Reading an antibody interface on a Nif11 domain, one mutation at a time

Our target is a Nif11 domain-containing protein from Lentisphaerota, and the sequence may cover just one domain of it. The site is mostly helical, running from Arg7 to Ala21 and taking in more distant residues such as Leu65, Val69, Phe72 and Tyr73. Every structure and outcome here is computed, and none is measured.

Target: MSVESARAFCMRLMADEEFQASLGKAESVDAIKEIIKKDNYDFTQHDLLKIVSELTGKKMTAEELEHEVVGFYRDEVAAGNPKAVENVTGWFRSI

Starting antibody Fv: VH: EVQLVESGGGLVQPGGSLRLSCAASGFTLYNYGIHWVRQAPGKGLEWVASILGDGSYTSYADSVKGRFTISADTSKNTAYLQMNSLRAEDTAVYYCARLELGLLFSSSSGSQSRLDYWGQGTLVTVSS VL: DIQMTQSPSSLSASVGDRVTITCRASQSISKRLAWYQQKPGKAPKLLIYSASTLQSGVPSRFSGSRSGTDFTLTISSLQPEDFATYYCQQNLRTPWTFGQGTKVEIK

Predicted complex (target, then binder):
């Protein structure tokens, strides 16, 4: 479940900043996985990369996407959770 | 050109039901979202419900939860608001508005979601 | 819930005047604020999003700014077609609340 689920997740992130921020506020990688599972999203890193490439019009590598994710969570949400970047990065690498 | 056309409003008794439609043209609903926003006579704007165009996520104002259901039919490029158990306080002009989505993982000012196009509204009157 | 408090509720001004409308959020919303214009009998129209970004096609006399939780819509030189009610809306989280509105009347 796959590319469609990854697309739904990306659309939710783009529309719902509180949902996006909740990933940075989670206390662990497992907590991020539960947030995603609770809303019935189910996708691989490959699915996510495919959708991000389609939405941005650029082919991105896993390293490039990770860099964008790290930068975003460091700058926007990390102030309240010093482990935010570590947790989001660990989650991204686990999928 | 981007257009949203609401329909389905009318006069209904308390406890009755209506289904509003929001027909979209000039863009593919699947790639956007829709908000329903209402305005009681002489009053301000009140958000009612939202849906992402692929149907994957919906949300509702507390005042309508359990009574209203938002949906989208991508094959018809149309969103709907099913309104059940209508009350007098639901009397309003109902607008649908297109939710332009932000950019993924971006904090730049051009990256944020917004309601960039609105229909002209459809009147719902709930009265004995 | 995030409350959006607009002021003033109404104002009167002459063509050519500089007009300022404020909107205060009950908590931080970052730059997640939009301004809408609504003329009598018409749908709202997006003017500004992300606190200060001008929507395409909107005249440059409109501008927005932010200081903390205080947001300002400014019309640098009021025109006859700017007679309308103006609403702010936060788009950080549900419920996507609007301010109460500010009616701008021409003297």

Numbering is sequential along each chain. H: marks the heavy chain, L: the light chain, and unprefixed residues belong to the target. Each round tests one mutation against the parent, the best design so far.

Round 1. Where does H:Y30G belong: stronger binder, weaker binder or no change? Prediction: weaker binder. In CDR-H1, H:Tyr30 rests against Arg7 and hydrogen-bonds to it through its backbone. The glycine variant cannot be placed reliably, perhaps because the ring is gone and the loop is more flexible.

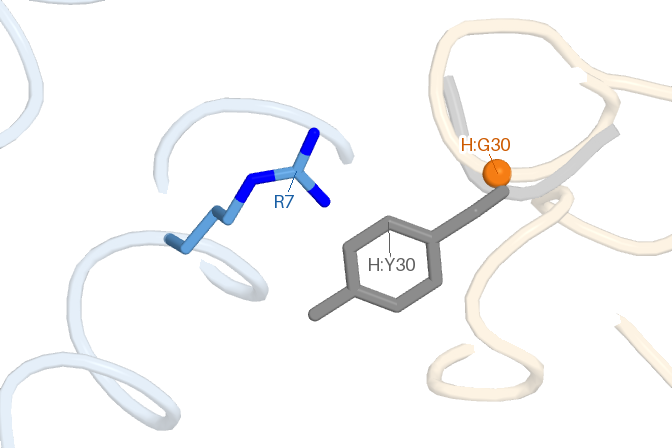
H:Y30G beside Arg7, with the old side chain gray, the new one orange and target residues blue. Only one of the repeated predictions is pictured each time, with dashes for its possible hydrogen bonds; a bond that most other predictions lack is treated as absent in the text.

Round 2. Is binding lost with L:L92R? Prediction: yes, binding declines. L:Leu92, in CDR-L3, only grazes Glu17 and Glu18. Arginine looks like a natural partner for these acids, yet the model finds no dependable pose. Nearby opposite charges do not guarantee a salt bridge.

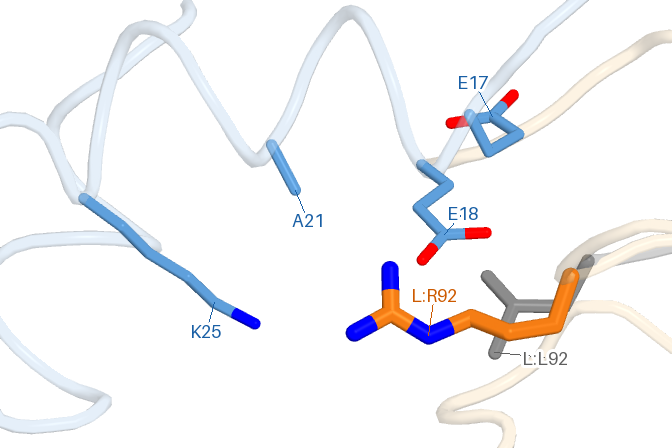
L:L92R with Glu17, Glu18, Ala21 and Lys25.

Round 3. Does H:L52Y tighten or loosen the modelled complex? Prediction: it loosens it greatly. H:Leu52, in CDR-H2, lies against Met11, Arg12 and Ala15. With tyrosine the pose becomes uncertain, which suggests too little room for a large ring against this helix.

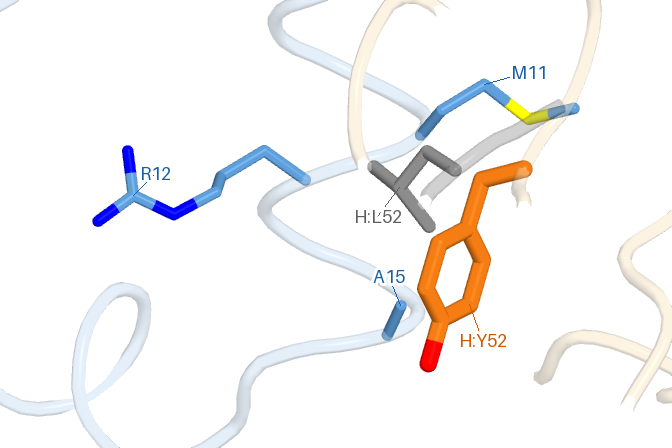
H:L52Y with Met11, Arg12 and Ala15.

Round 4. How does H:L103K fare against the parent? Prediction: it fares better, and becomes the parent. Leucine and lysine alike only brush Met14 from this CDR-H3 position, so contacts do not explain the gain. Possibly a charged side chain suits a spot so little engaged with the target.

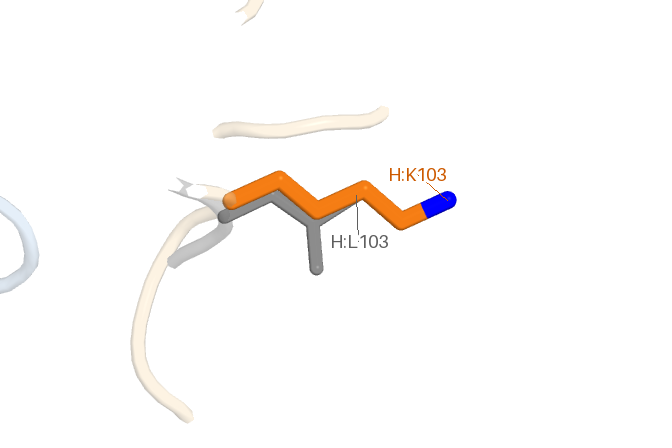
H:L103K, with no target residue near enough to draw.

Round 5. Does L:N91K give the target a stronger partner? Prediction: yes, a stronger one, and it joins H:L103K in the parent. L:Asn91, in CDR-L3, skims Glu17, while lysine makes no lasting contact. Long-range attraction to the acidic patch is conceivable, but no direct interaction accounts for the result.

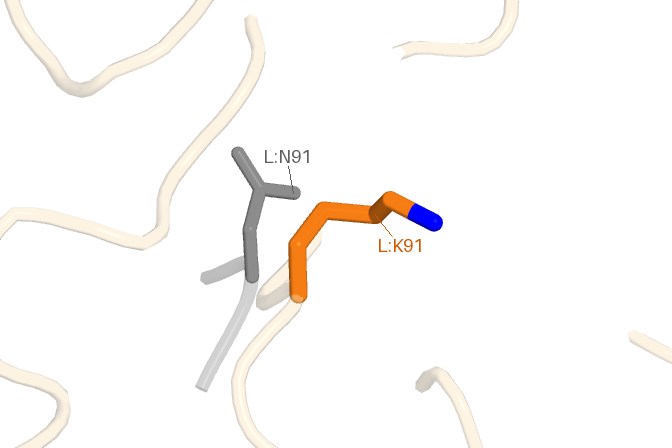
L:N91K, with no target residue within drawing range.

Round 6. Is H:N31L a stronger binder, a weaker one or no different? Prediction: a weaker binder. H:Asn31, in CDR-H1, hydrogen-bonds to Arg7, which a leucine side chain cannot do. The H:Tyr30 backbone bond and the H:Asp54 salt bridge to Arg7 also vanish, suggesting that the three support one another.

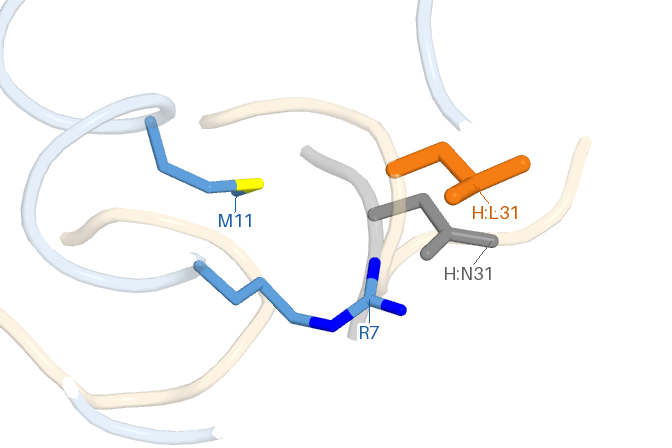
H:N31L with Arg7 and Met11.

Round 7. Is binding lost with H:Y57H? Prediction: no, it is roughly preserved, and the parent stays. H:Tyr57, in CDR-H2, both leans on Arg12 and hydrogen-bonds to it. Histidine keeps only the packing, so a ring against the arginine seems to matter more than that bond.

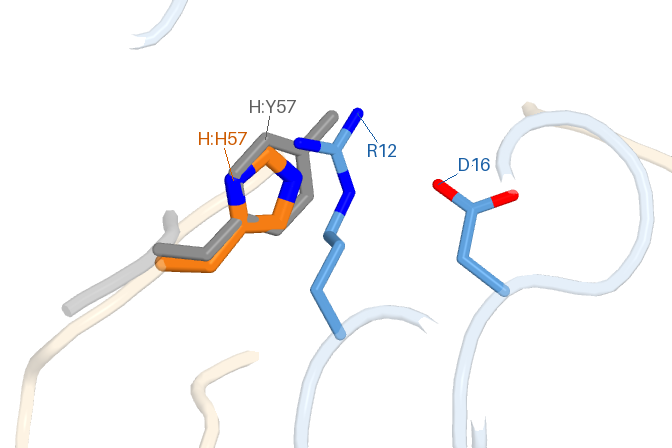
H:Y57H with Arg12 and Asp16.

Round 8. Does H:D54F make the modelled complex tighter or looser? Prediction: looser. H:Asp54, in CDR-H2, forms a salt bridge with Arg7 and touches Met11. Phenylalanine instead lies against Arg7 and Ala8, and the H:Tyr30 backbone bond is lost. Nonpolar contact apparently cannot replace the charge pair.

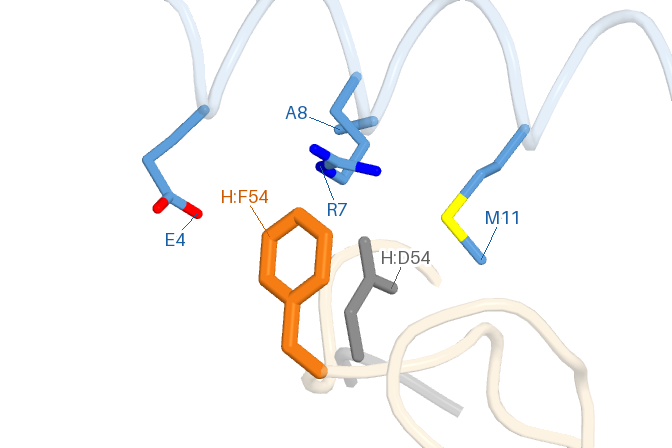
H:D54F with Glu4, Arg7, Ala8 and Met11.

Round 9. How does H:L52V compare with the parent? Prediction: about equally, so leucine stays. In this parent H:Leu52 contacts Met11 and Arg12, whereas the shorter valine reaches only Met11. The H:Tyr30 backbone bond and the salt bridge from L:Arg32 to Glu17 drop out at no evident cost. This position seems to accept shrinking more readily than aromatic bulk.

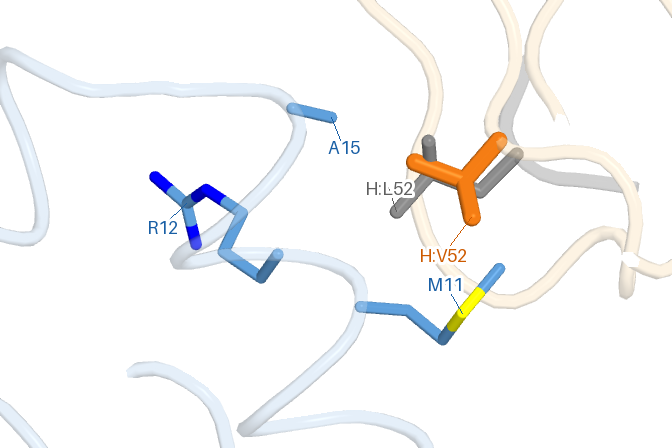
H:L52V with Met11, Arg12 and Ala15.

Round 10. Does the target gain a stronger partner in H:S113D? Prediction: no, a much weaker one. H:Ser113, in CDR-H3, lightly touches Met14 and Ala15, and aspartate holds no stable contact. H:Gly102 also loses its backbone-to-backbone hydrogen bond with Met14, and H:Phe105 parts from Leu13. A negative charge here probably unsettles the loop's fit.

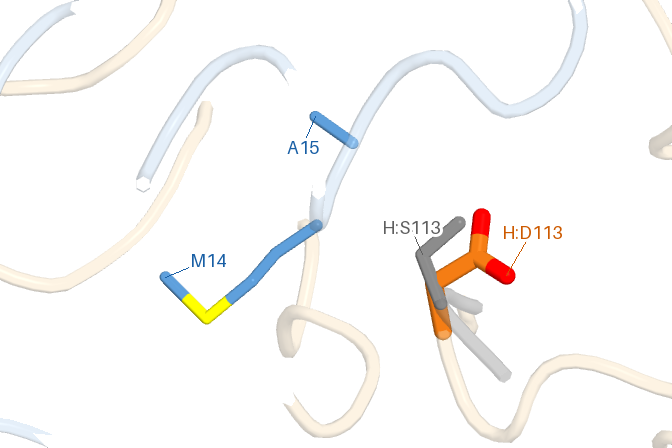
H:S113D with Met14 and Ala15.

Round 11. Which describes H:L101M: stronger, weaker or unchanged? Prediction: essentially unchanged, and the parent stands. H:Leu101, in CDR-H3, nestles against Met11, Met14 and Ala15. Methionine, also nonpolar and similar in size, meets the same residues.

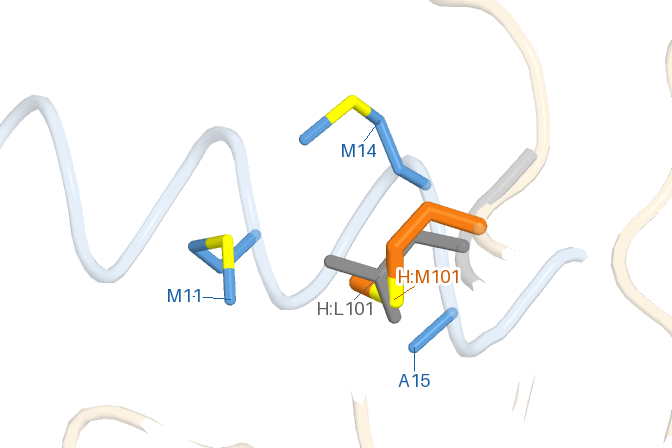
H:L101M with Met11, Met14 and Ala15.

Round 12. Is binding lost with H:L101F? Prediction: yes, it declines steeply. Phenylalanine still meets Met11, Met14 and Ala15, but the H:Tyr30 backbone bond disappears. Round 9 tolerated that loss, so it is unlikely to be the whole reason. The rigid ring may simply fit badly.

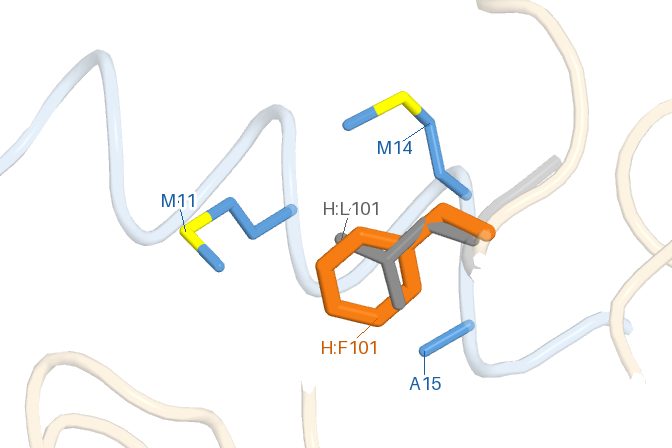
H:L101F with Met11, Met14 and Ala15.

Round 13. Does H:L101D tighten or loosen the modelled complex? Prediction: it loosens it sharply. Leucine's nonpolar contacts give way to a pose too uncertain to interpret. Burying a carboxylate against methionine and alanine would strip it of water with little in return, a likely cause.

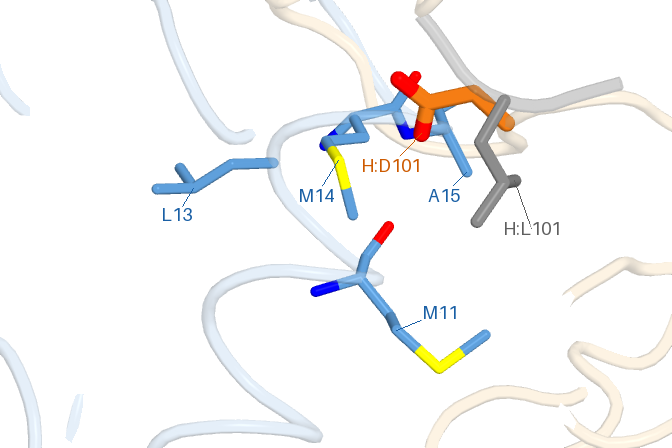
H:L101D, overlaid on the parent's pose, with Met11, Leu13, Met14 and Ala15.

Round 14. How does H:L104M fare beside the parent? Prediction: about equally, so it is not adopted. H:Leu104, in CDR-H3, sits against Cys10, Leu13 and Met14. Methionine keeps these and reaches Val52 too. The nonpolar patch seems to accept either, with no reward for the extra reach.

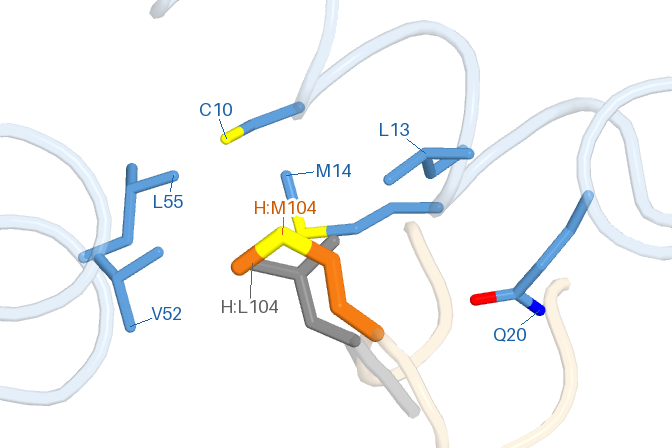
H:L104M with Cys10, Leu13, Met14, Gln20, Val52 and Leu55.

Round 15. Does H:L101Q offer the target a stronger partner? Prediction: no, a far weaker one. Glutamine retains leucine's contacts with Met11 and Met14 but loses Ala15, and the H:Tyr30 backbone bond goes too. Since the similarly shaped methionine is tolerated, polarity is the probable problem. All the variants here point to a need for a nonpolar, non-aromatic side chain.

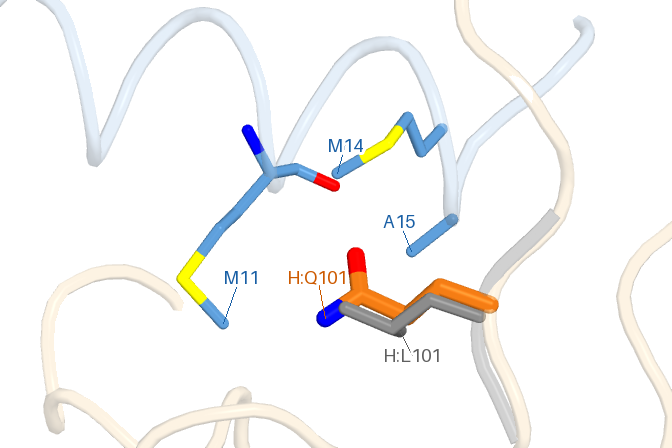
H:L101Q with Met11, Met14 and Ala15.

Round 16. Where does L:L92F belong: stronger binder, weaker binder or no change? Prediction: stronger binder, and it is kept. Where leucine only grazes Glu17 and Glu18, phenylalanine settles against Glu18, which L:Arg93 no longer leans on. L:Arg32 switches its salt bridge from Glu17 to Glu18, H:Gln112 comes to rest on Glu17, and H:Ser113 hydrogen-bonds to the Ala15 backbone. Unlike arginine, the ring seems to offer a useful surface for glutamate's carbon chain, though the rearranged neighbours may also contribute.

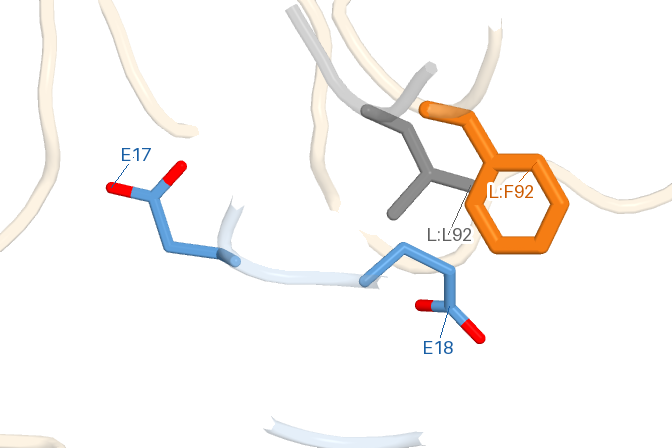
L:L92F with Glu17 and Glu18.

The best design overall carries H:L103K/L:N91K/L:L92F. It is predicted to bind far better than the starting antibody, and its interface is modelled with confidence.

Final design: VH: EVQLVESGGGLVQPGGSLRLSCAASGFTLYNYGIHWVRQAPGKGLEWVASILGDGSYTSYADSVKGRFTISADTSKNTAYLQMNSLRAEDTAVYYCARLELGKLFSSSSGSQSRLDYWGQGTLVTVSS VL: DIQMTQSPSSLSASVGDRVTITCRASQSISKRLAWYQQKPGKAPKLLIYSASTLQSGVPSRFSGSRSGTDFTLTISSLQPEDFATYYCQQKFRTPWTFGQGTKVEIK

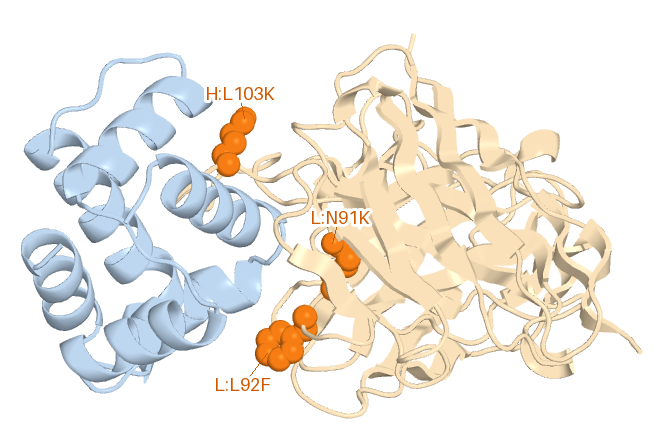
The final complex, with the target pale blue, the binder pale orange and the mutated side chains as orange spheres.

So what does this target want? The predictions favor a nonpolar centre with polar edges. Leucine or methionine suits H:101, against Met11, Met14 and Ala15, and H:104, against Cys10, Leu13 and Met14. H:52 takes leucine or valine. H:Gly102 bonds to the Met14 backbone, and H:Phe105 spans Leu13, Leu65, Val69, Phe72 and Tyr73, though neither is tested by mutation.

At one edge, Arg7 is best served by keeping H:Tyr30, H:Asn31 and H:Asp54, while Arg12 accepts tyrosine or histidine at H:57. At the other, the predictions favor phenylalanine at L:92 against Glu18, beside the L:Arg32 salt bridge, with H:Ser113 bonding to Ala15 and Glu17. Lysine is favored at H:103 and L:91, for reasons the contacts leave open.

The predictions argue against aromatic bulk at H:52 or H:101, polar or acidic side chains at H:101, aspartate at H:113, arginine at L:92, and trading Arg7's polar partners for nonpolar ones.